# Side-chain replacements in a nanobody designed against a Flavonifractor peptidase-domain protein

## The starting design

The starting design is a 114-residue nanobody (VHH) that sits against strands and adjoining loops of a peptidase S24/S26A/S26B/S26C domain-containing protein from Flavonifractor.

Target sequence: MSKPVSPLEREILSGNPVVTMTSGDSMEPLLFDHDTRVVIRRAEGPLKRGDLPVYRRPSGQFVMHRVVRVGKNCYYTRGDNRYGTERVPQEWMLGVVTEIYRKERHFPVTDWRYRLYVALWGGLYPIRYLVHRGKAWIRKVR

Starting nanobody: QVQLVESGGGLVQVGGSLRLSCVVSGSISSFDLIGWYRQAPGKRREMVADIFNDGGINYAGSVKGRFTISRDNAKKTSYLQMNNVKPEDTGVYYCRLISYGDYWGQGTQVTVSS

Computed backbone of the complex, before any changes:
Amino acid sequence: MSKPVSPLEREILSGNPVVTMTSGDSMEPLLFDHDTRVVIRRAEGPLKRGDLPVYRRPSGQFVMHRVVRVGKNCYYTRGDNRYGTERVPQEWMLGVVTEIYRKERHFPVTDWRYRLYVALWGGLYPIRYLVHRGKAWIRKVR
Amino acid sequence: QVQLVESGGGLVQVGGSLRLSCVVSGSISSFDLIGWYRQAPGKRREMVADIFNDGGINYAGSVKGRFTISRDNAKKTSYLQMNNVKPEDTGVYYCRLISYGDYWGQGTQVTVSS
């Protein structure tokens, strides 16, 4: 890591669980800006498709995006509300979300309703991408 | 080595009130959250209320407006004030702390009788 270690990064790398509020709209409709909180833990093994890691880019930016494909010594991630995929070296990974506090609900990532969301939202990506492309095309014509 | 001890559970009549306490012992410097969870027989453990280190509070929808969570930092104690209790509030209430670890108390039984 080429940048100073933040307090958040230090706690996760020490193996301590961390609770933090999420920001931005890249993980909508699951995580909402300044509302949703997550529990992050250091990963105990290789991440798998559907996991929600936290990683730090060389720029120092923290990112929380879903693993959509596992590569050799890397992961491919995409925000739930995004259409672009990022190749993420495994060395950038800090931890993984294990629990979500959303509105008046709390659930672990092992909850079947959450796992269904992950499966369906991810599986519907091609359709969401085409709708996105269609909206952009309509804006151009109009 | 952190320990959580719940107290204040017991039998309470429908519509009544009960105050639960959770005393944290051991060495902690701060916490990310402290809160209350409950488990009825045959059901999964569920959140009741949490207070986060940024001051935010989250209540389960089933208890919002009836229960109040608070904390006394000097005593390292969290309180759950349960008002207007209902039969569905019956269960074992657990205190939880995230602070350099994820800690749970042994639980205290709350039974709401009609």
């Amino acid at each position: 890591m080429s940048k100073p270690v933040s307090p958040l990064e230090r706690e996760i790398l020490s193996g301590n669980p961390v609770v933090t509020m999420t920001s931005g709209d890249s993980m909508e409709p699951l995580l909402f800006d300044h509302d949703t909180r997550v529990v992050i833990r250091r990963a105990e093994g290789p991440l798998k498709r559907g996991d929600l890691p936290v990683y730090r880019r060389p720029s120092g930016q923290f990112v929380m995006h879903r693993v959509v494909r596992v590569g050799k010594n890397c992961y491919y991630t995409r925000g739930d509300n995004r259409y672009g995929t990022e190749r993420v070296p495994q060395e950038w990974m800090l931890g993984v979300v294990t629990e979500i506090y959303r509105k008046e609900r709390h659930f672990p990532v092992t909850d079947w309703r959450y796992r269904l969301y992950v499966a369906l939202w991810g599986g519907l990506y091609p359709i969401r991408y085409l709708v996105h492309r269609g909206k952009a095309w309509i804006r151009k014509v109009r | 080595q952190v320990q959580l001890v719940e107290s204040g559970g017991g039998l309470v009549q429908v519509g009544g009130s009960l105050r639960l306490s959770c005393v944290v012992s051991g060495s902690i410097s701060s916490f990310d959250l402290i809160g209350w969870y409950r488990q009825a027989p045959g059901k999964r453990r569920e959140m009741v209320a949490d207070i986060f280190n940024d001051g935010g509070i989250n209540y389960a929808g089933s208890v919002k407006g009836r229960f109040t969570i608070s904390r006394d930092n000097a005593k390292k104690t969290s309180y759950l004030q349960m008002n207007n209790v209902k039969p569905e509030d019956t269960g074992v209430y657990y205190c939880r702390l995230i602070s350099y670890g994820d800690y749970w108390g042994q639980g205290t039984q709350v039974t709401v009788s009609s």

Residues are numbered sequentially along each chain, without an antibody numbering scheme. All structures and effects described here are computed, and none is measured by experiment.

The binder's Leu33 (CDR1), Phe52 (CDR2) and Ile98 (CDR3) together cover a largely nonpolar target patch comprising Pro17, Val19, Val39 and Tyr101. From the framework, Tyr37 hydrogen-bonds to target Tyr101, while Met47 lies against that ring and target Arg105 and His106. Salt bridges surround the patch, joining binder Asp54, Lys64, Arg96 and Asp102 to target Arg37, Glu104, Glu99 and Arg41, respectively.

Each step is compared with the parent sequence, the best design up to that point.

## Step 1: F52W and Y100A

Together, F52W and Y100A are predicted to destabilize the complex severely. In the parent sequence, Phe52 fits against target Val19, Arg37 and Tyr101, and Tyr100 in CDR3 rests on target Glu11. The variant cannot be placed reliably on the target. Tryptophan may be too bulky for its site, or alanine may give up useful contact, but the paired change cannot distinguish these causes.

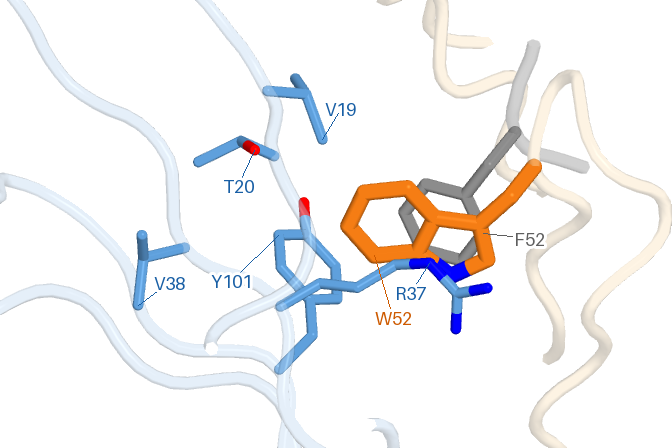
F52W beside target Val19, Thr20, Arg37, Val38 and Tyr101, with the old side chain in gray, the new one in orange and target residues in blue. These views use one predicted model apiece and draw its polar contacts as dashes; the text counts only contacts that most of the models share.

## Step 2: F52L and Y100G

The combination of F52L and Y100G ranks far worse. No dependable binding geometry emerges. Leucine keeps binder position 52 nonpolar but lacks the flat ring that meets target Val19, Arg37 and Tyr101. Glycine removes the side chain touching target Glu11 and may loosen CDR3, so either replacement could be responsible.

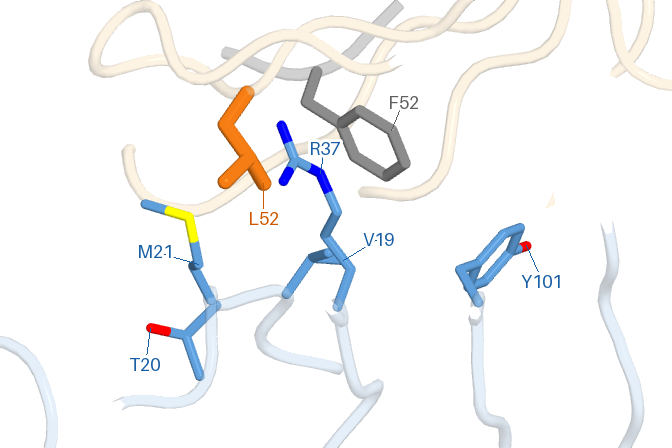
F52L with target Val19, Thr20, Met21, Arg37 and Tyr101.

## Step 3: D102R

D102R gives a much poorer predicted binder. Asp102 in CDR3 forms a salt bridge with target Arg41 while lying near the like-charged target Glu99. Arginine could in principle pair with that glutamate, yet the model finds no convincing arrangement. The attraction to Arg41, which charge reversal would turn into repulsion, probably matters more.

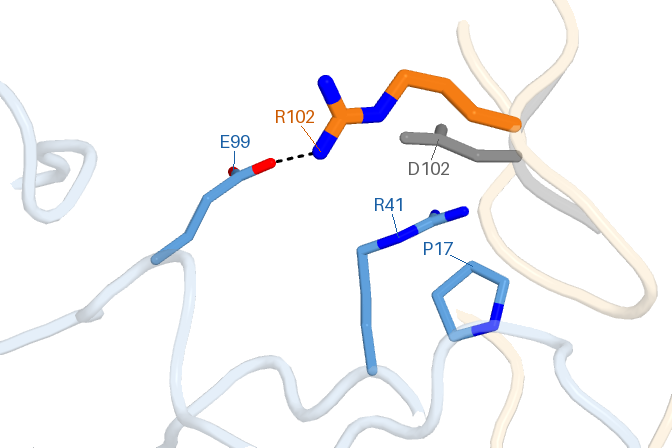
D102R with target Pro17, Arg41 and Glu99.

## Step 4: D54E

With D54E, the design ranks far below the parent sequence. Asp54 in CDR2 pairs with target Arg37, and glutamate offers the same charge on a chain one methylene longer. The salt bridge may depend on the shorter reach, although the variant's placement is too uncertain to show why so conservative a change costs so much.

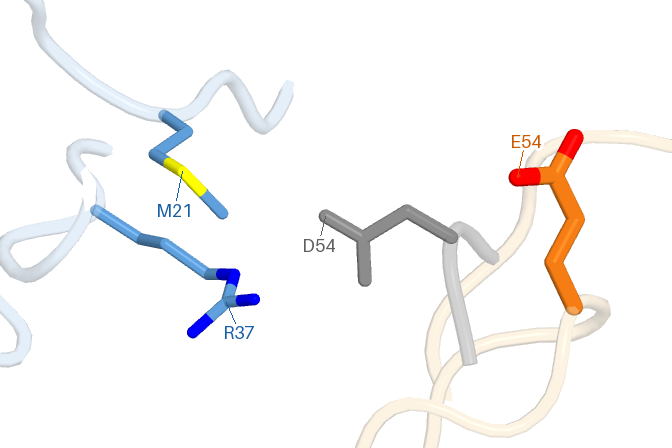
D54E superimposed on the parent's pose, near target Met21 and Arg37.

## Step 5: R96E and G101S

Introducing R96E and G101S into CDR3 is predicted to destabilize the complex greatly. Binder Arg96, though close to the positive target Arg41, forms a salt bridge with target Glu99 and a hydrogen bond with target Tyr101. Binder Gly101 only grazes target Asn16 and Pro17. The variant has no reliable pose. Glutamate may repel Glu99, and serine may disturb a turn suited to glycine, but their effects are not separated.

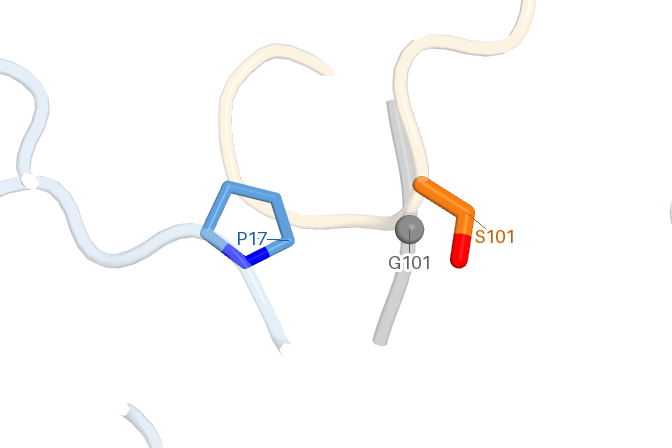
G101S overlaid on the parent's pose, beside target Pro17.

## Step 6: D54K

D54K ranks far worse. The replacement puts a positive charge where the binder's aspartate pairs with target Arg37, and the nanobody no longer docks with confidence. Exchanging a salt bridge for repulsion is a likely cause. Given the result with glutamate, the greater length of lysine may also count against it.

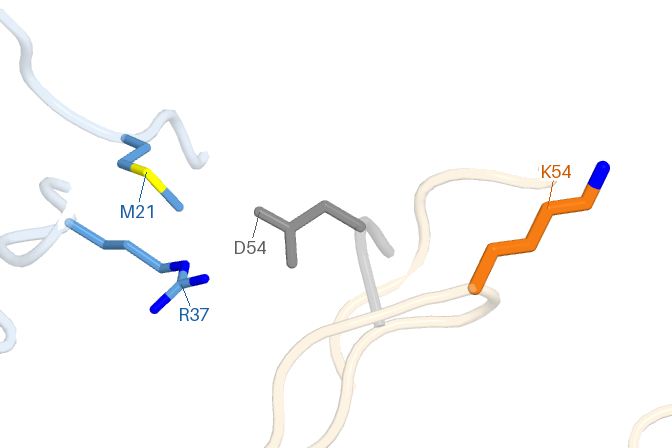
D54K superimposed on the parent's pose, with target Met21 and Arg37.

## Step 7: D32A

D32A is predicted to stabilize the complex and is carried forward. Asp32 in CDR1 lies against target Val19 and hydrogen-bonds to its backbone, whereas alanine keeps only the packing. A carboxylate is costly to strip of water, and beside this nonpolar residue one hydrogen bond may not repay that cost.

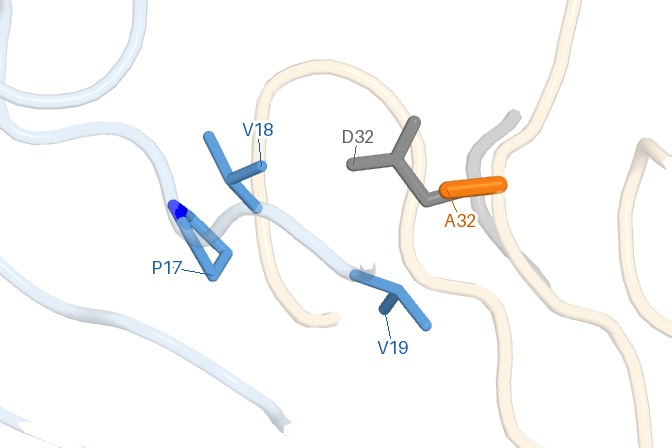
D32A alongside target Pro17, Val18 and Val19.

## Step 8: L33I

L33I makes a far poorer predicted binder than the new parent sequence. Leu33 in CDR1 contacts target Val19 and Tyr101, and with isoleucine the binding mode becomes uncertain. The two side chains are alike in size and hydrophobicity, which points to shape: isoleucine branches closer to the backbone and may fit this space badly.

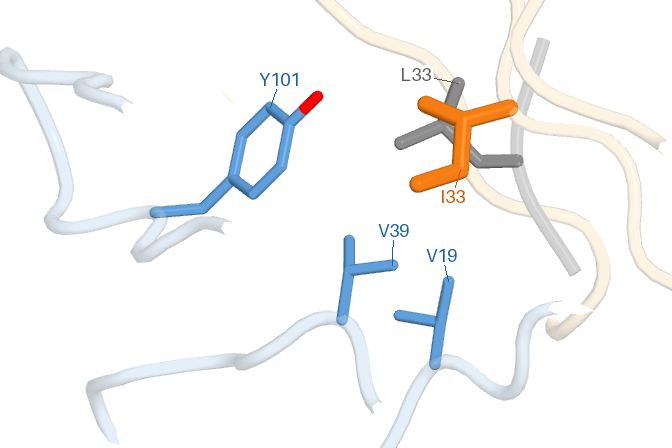
L33I with target Val19, Val39 and Tyr101.

## Step 9: G101L

A large destabilization is predicted for G101L. The binder's Gly101 makes only glancing contact with target Asn16 and Pro17. Leucine might seem able to extend that contact, but no trustworthy pose results. There may be too little room, or CDR3 may need a backbone conformation that glycine adopts most easily.

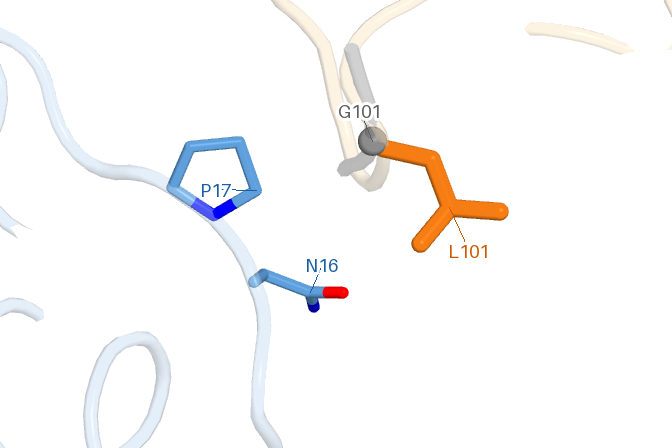
G101L overlaid on the parent's pose, next to target Asn16 and Pro17.

## Step 10: F52N

F52N ranks much worse. A small polar amide replaces the binder ring that lies against target Val19, Arg37 and Tyr101, leaving the complex without a well-defined arrangement. This replacement isolates position 52 and suggests that the nonpolar surface of phenylalanine matters. The paired changes containing tryptophan and leucine are consistent with a need for its particular shape as well.

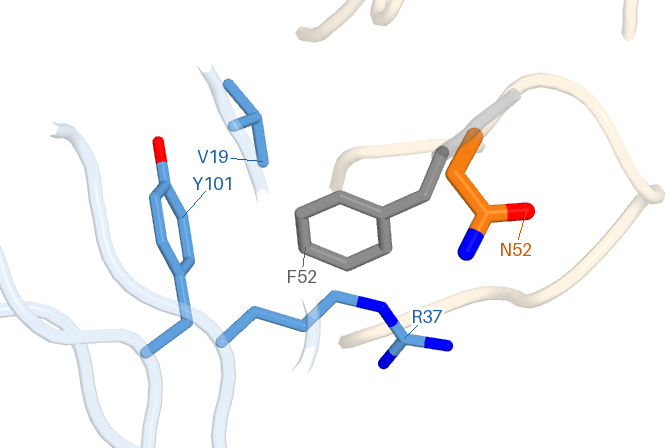
F52N placed on the parent's pose, among target Val19, Arg37 and Tyr101.

## Step 11: Y100F

Y100F leaves the ranking essentially unchanged and is not retained. Phenylalanine at binder position 100 rests against target Glu11 just as tyrosine does. The hydroxyl group therefore appears to contribute little.

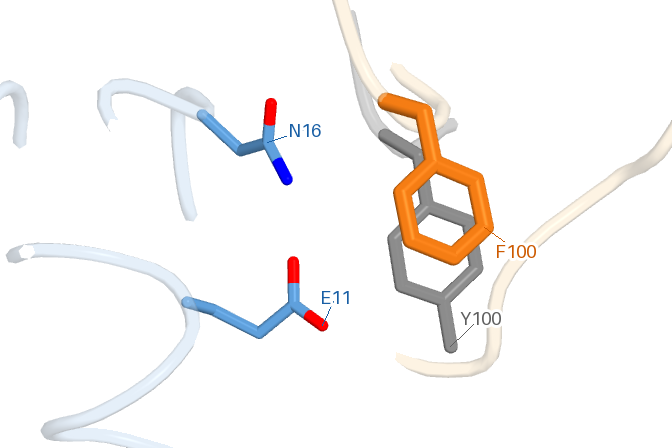
Y100F with target Glu11 and Asn16.

## Step 12: N58T and Y100R

N58T with Y100R yields a better predicted binder, and both replacements enter the parent sequence. In CDR2, Asn58 hydrogen-bonds to the backbone of target Lys103, while Thr58 merely brushes that residue and target Arg37. In CDR3, Arg100 turns the packing against target Glu11 into a salt bridge. The new charge pair plausibly outweighs the lost hydrogen bond, but neither replacement is tested alone, so the gain belongs to the two together.

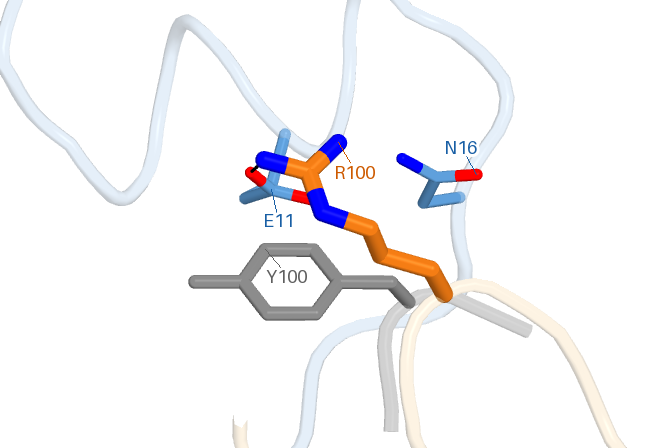
Y100R with target Glu11 and Asn16.

## Step 13: D50L and D54N

The CDR2 replacements D50L and D54N are predicted to destabilize the complex. Binder Leu50 contacts target Tyr101, as the aspartate does. Binder Asn54, however, loses the salt bridge to target Arg37 and only skims that residue and target Met21. Since asparagine is about the size of aspartate, the missing charge is a reasonable explanation, although leucine may share the blame.

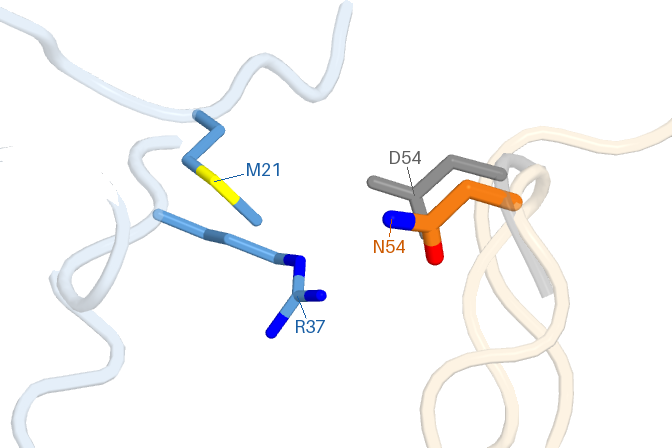
D54N near target Met21 and Arg37.

## Step 14: A32Q

A32Q ranks better and is carried forward. Whereas the binder's alanine touches only target Val19, glutamine packs against target Val18 and Val19 and hydrogen-bonds to the backbone of Pro17 and Val19. Its neutral amide seems to satisfy these main-chain groups without the penalty of burying a charge, which may have burdened the original aspartate.

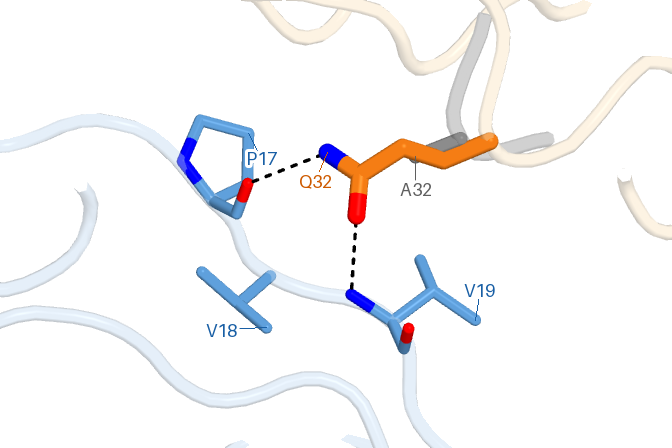
A32Q alongside target Pro17, Val18 and Val19.

## Step 15: Y59I

Y59I ranks about level with the parent sequence, which stays as it is. Tyrosine and isoleucine at this CDR2 position both make only marginal contact with target Glu104. Binder Lys64 gains some packing against the same glutamate without evident benefit, and position 59 appears peripheral.

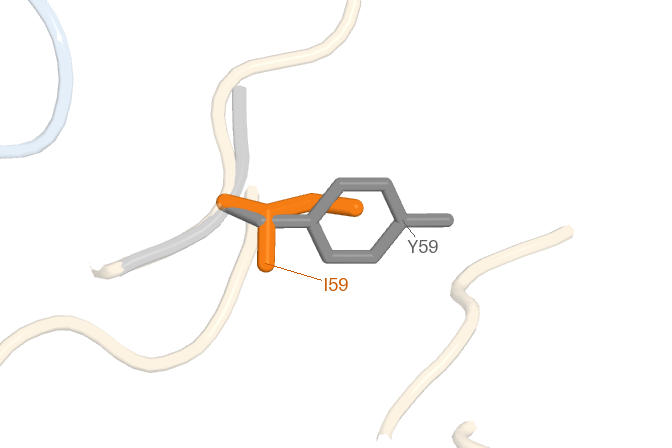
Y59I, with no target residue near enough to be drawn.

## Step 16: Q32N

Q32N produces a poorer predicted binder and is set aside. Asparagine keeps the amide of binder Gln32 but makes no persistent target contact, losing both the packing and the hydrogen bonds to the backbone of target Pro17 and Val19. Being one methylene shorter, it probably cannot position the amide in the same way. Added contact between binder Ile98 and target Val39 does not compensate.

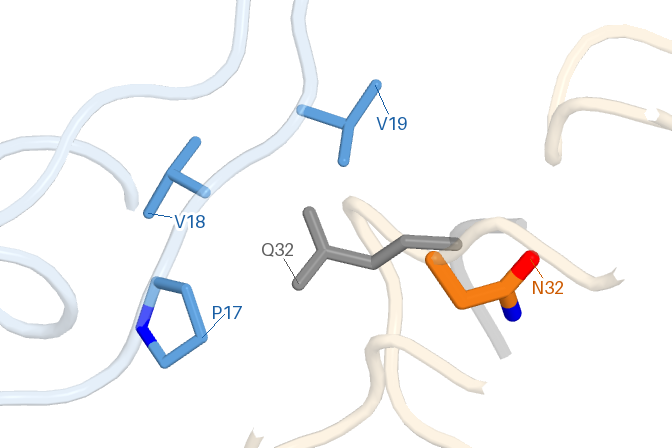
Q32N alongside target Pro17, Val18 and Val19.

## The resulting design: D32Q, N58T and Y100R

The best design overall comes from step 14 and ranks far better than the start. It carries D32Q, reached by way of alanine, together with N58T and Y100R.

Final nanobody: QVQLVESGGGLVQVGGSLRLSCVVSGSISSFQLIGWYRQAPGKRREMVADIFNDGGITYAGSVKGRFTISRDNAKKTSYLQMNNVKPEDTGVYYCRLISRGDYWGQGTQVTVSS

Its interface is predicted with confidence. The original salt bridges persist, and framework Arg44 forms another with target Asp111, while remaining near the like-charged target Arg113. The pairing of binder Arg100 with target Glu11 is not among the final model's steady contacts, so its importance is uncertain.

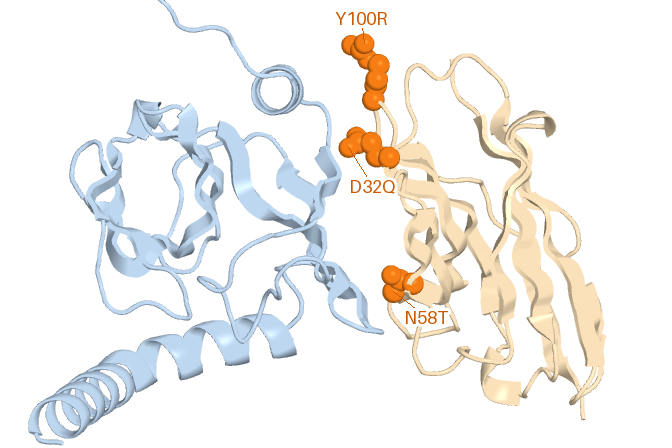
The whole final complex, with the target in pale blue, the binder in pale orange and side chains that differ from the start as orange spheres.

## What the target asks of a binder

The predictions favor a closely fitted nonpolar center, with binder Leu33 and Phe52 covering the region around target Val19 and Tyr101. Binder Tyr37, Met47 and Ile98 add to this surface, though they are never varied. At binder position 32 the preference is for glutamine, a neutral side chain long enough to hydrogen-bond to the target backbone at Pro17 and Val19.

Around the center, the predictions favor complementary charges: a short acid at binder position 54 for target Arg37, aspartate at 102 for target Arg41 and, on the evidence of a paired change only, arginine at 96 for target Glu99. Binder Thr58 and Arg100 are favored as a pair, while isoleucine at 59 makes little difference.

The changes to avoid in the binder are reversing or removing those bridging charges, adding bulk at Gly101 and replacing Phe52. Chemical similarity is no guarantee at this interface, since D54E, L33I and Q32N each keep the character of the side chain and are all predicted to weaken binding.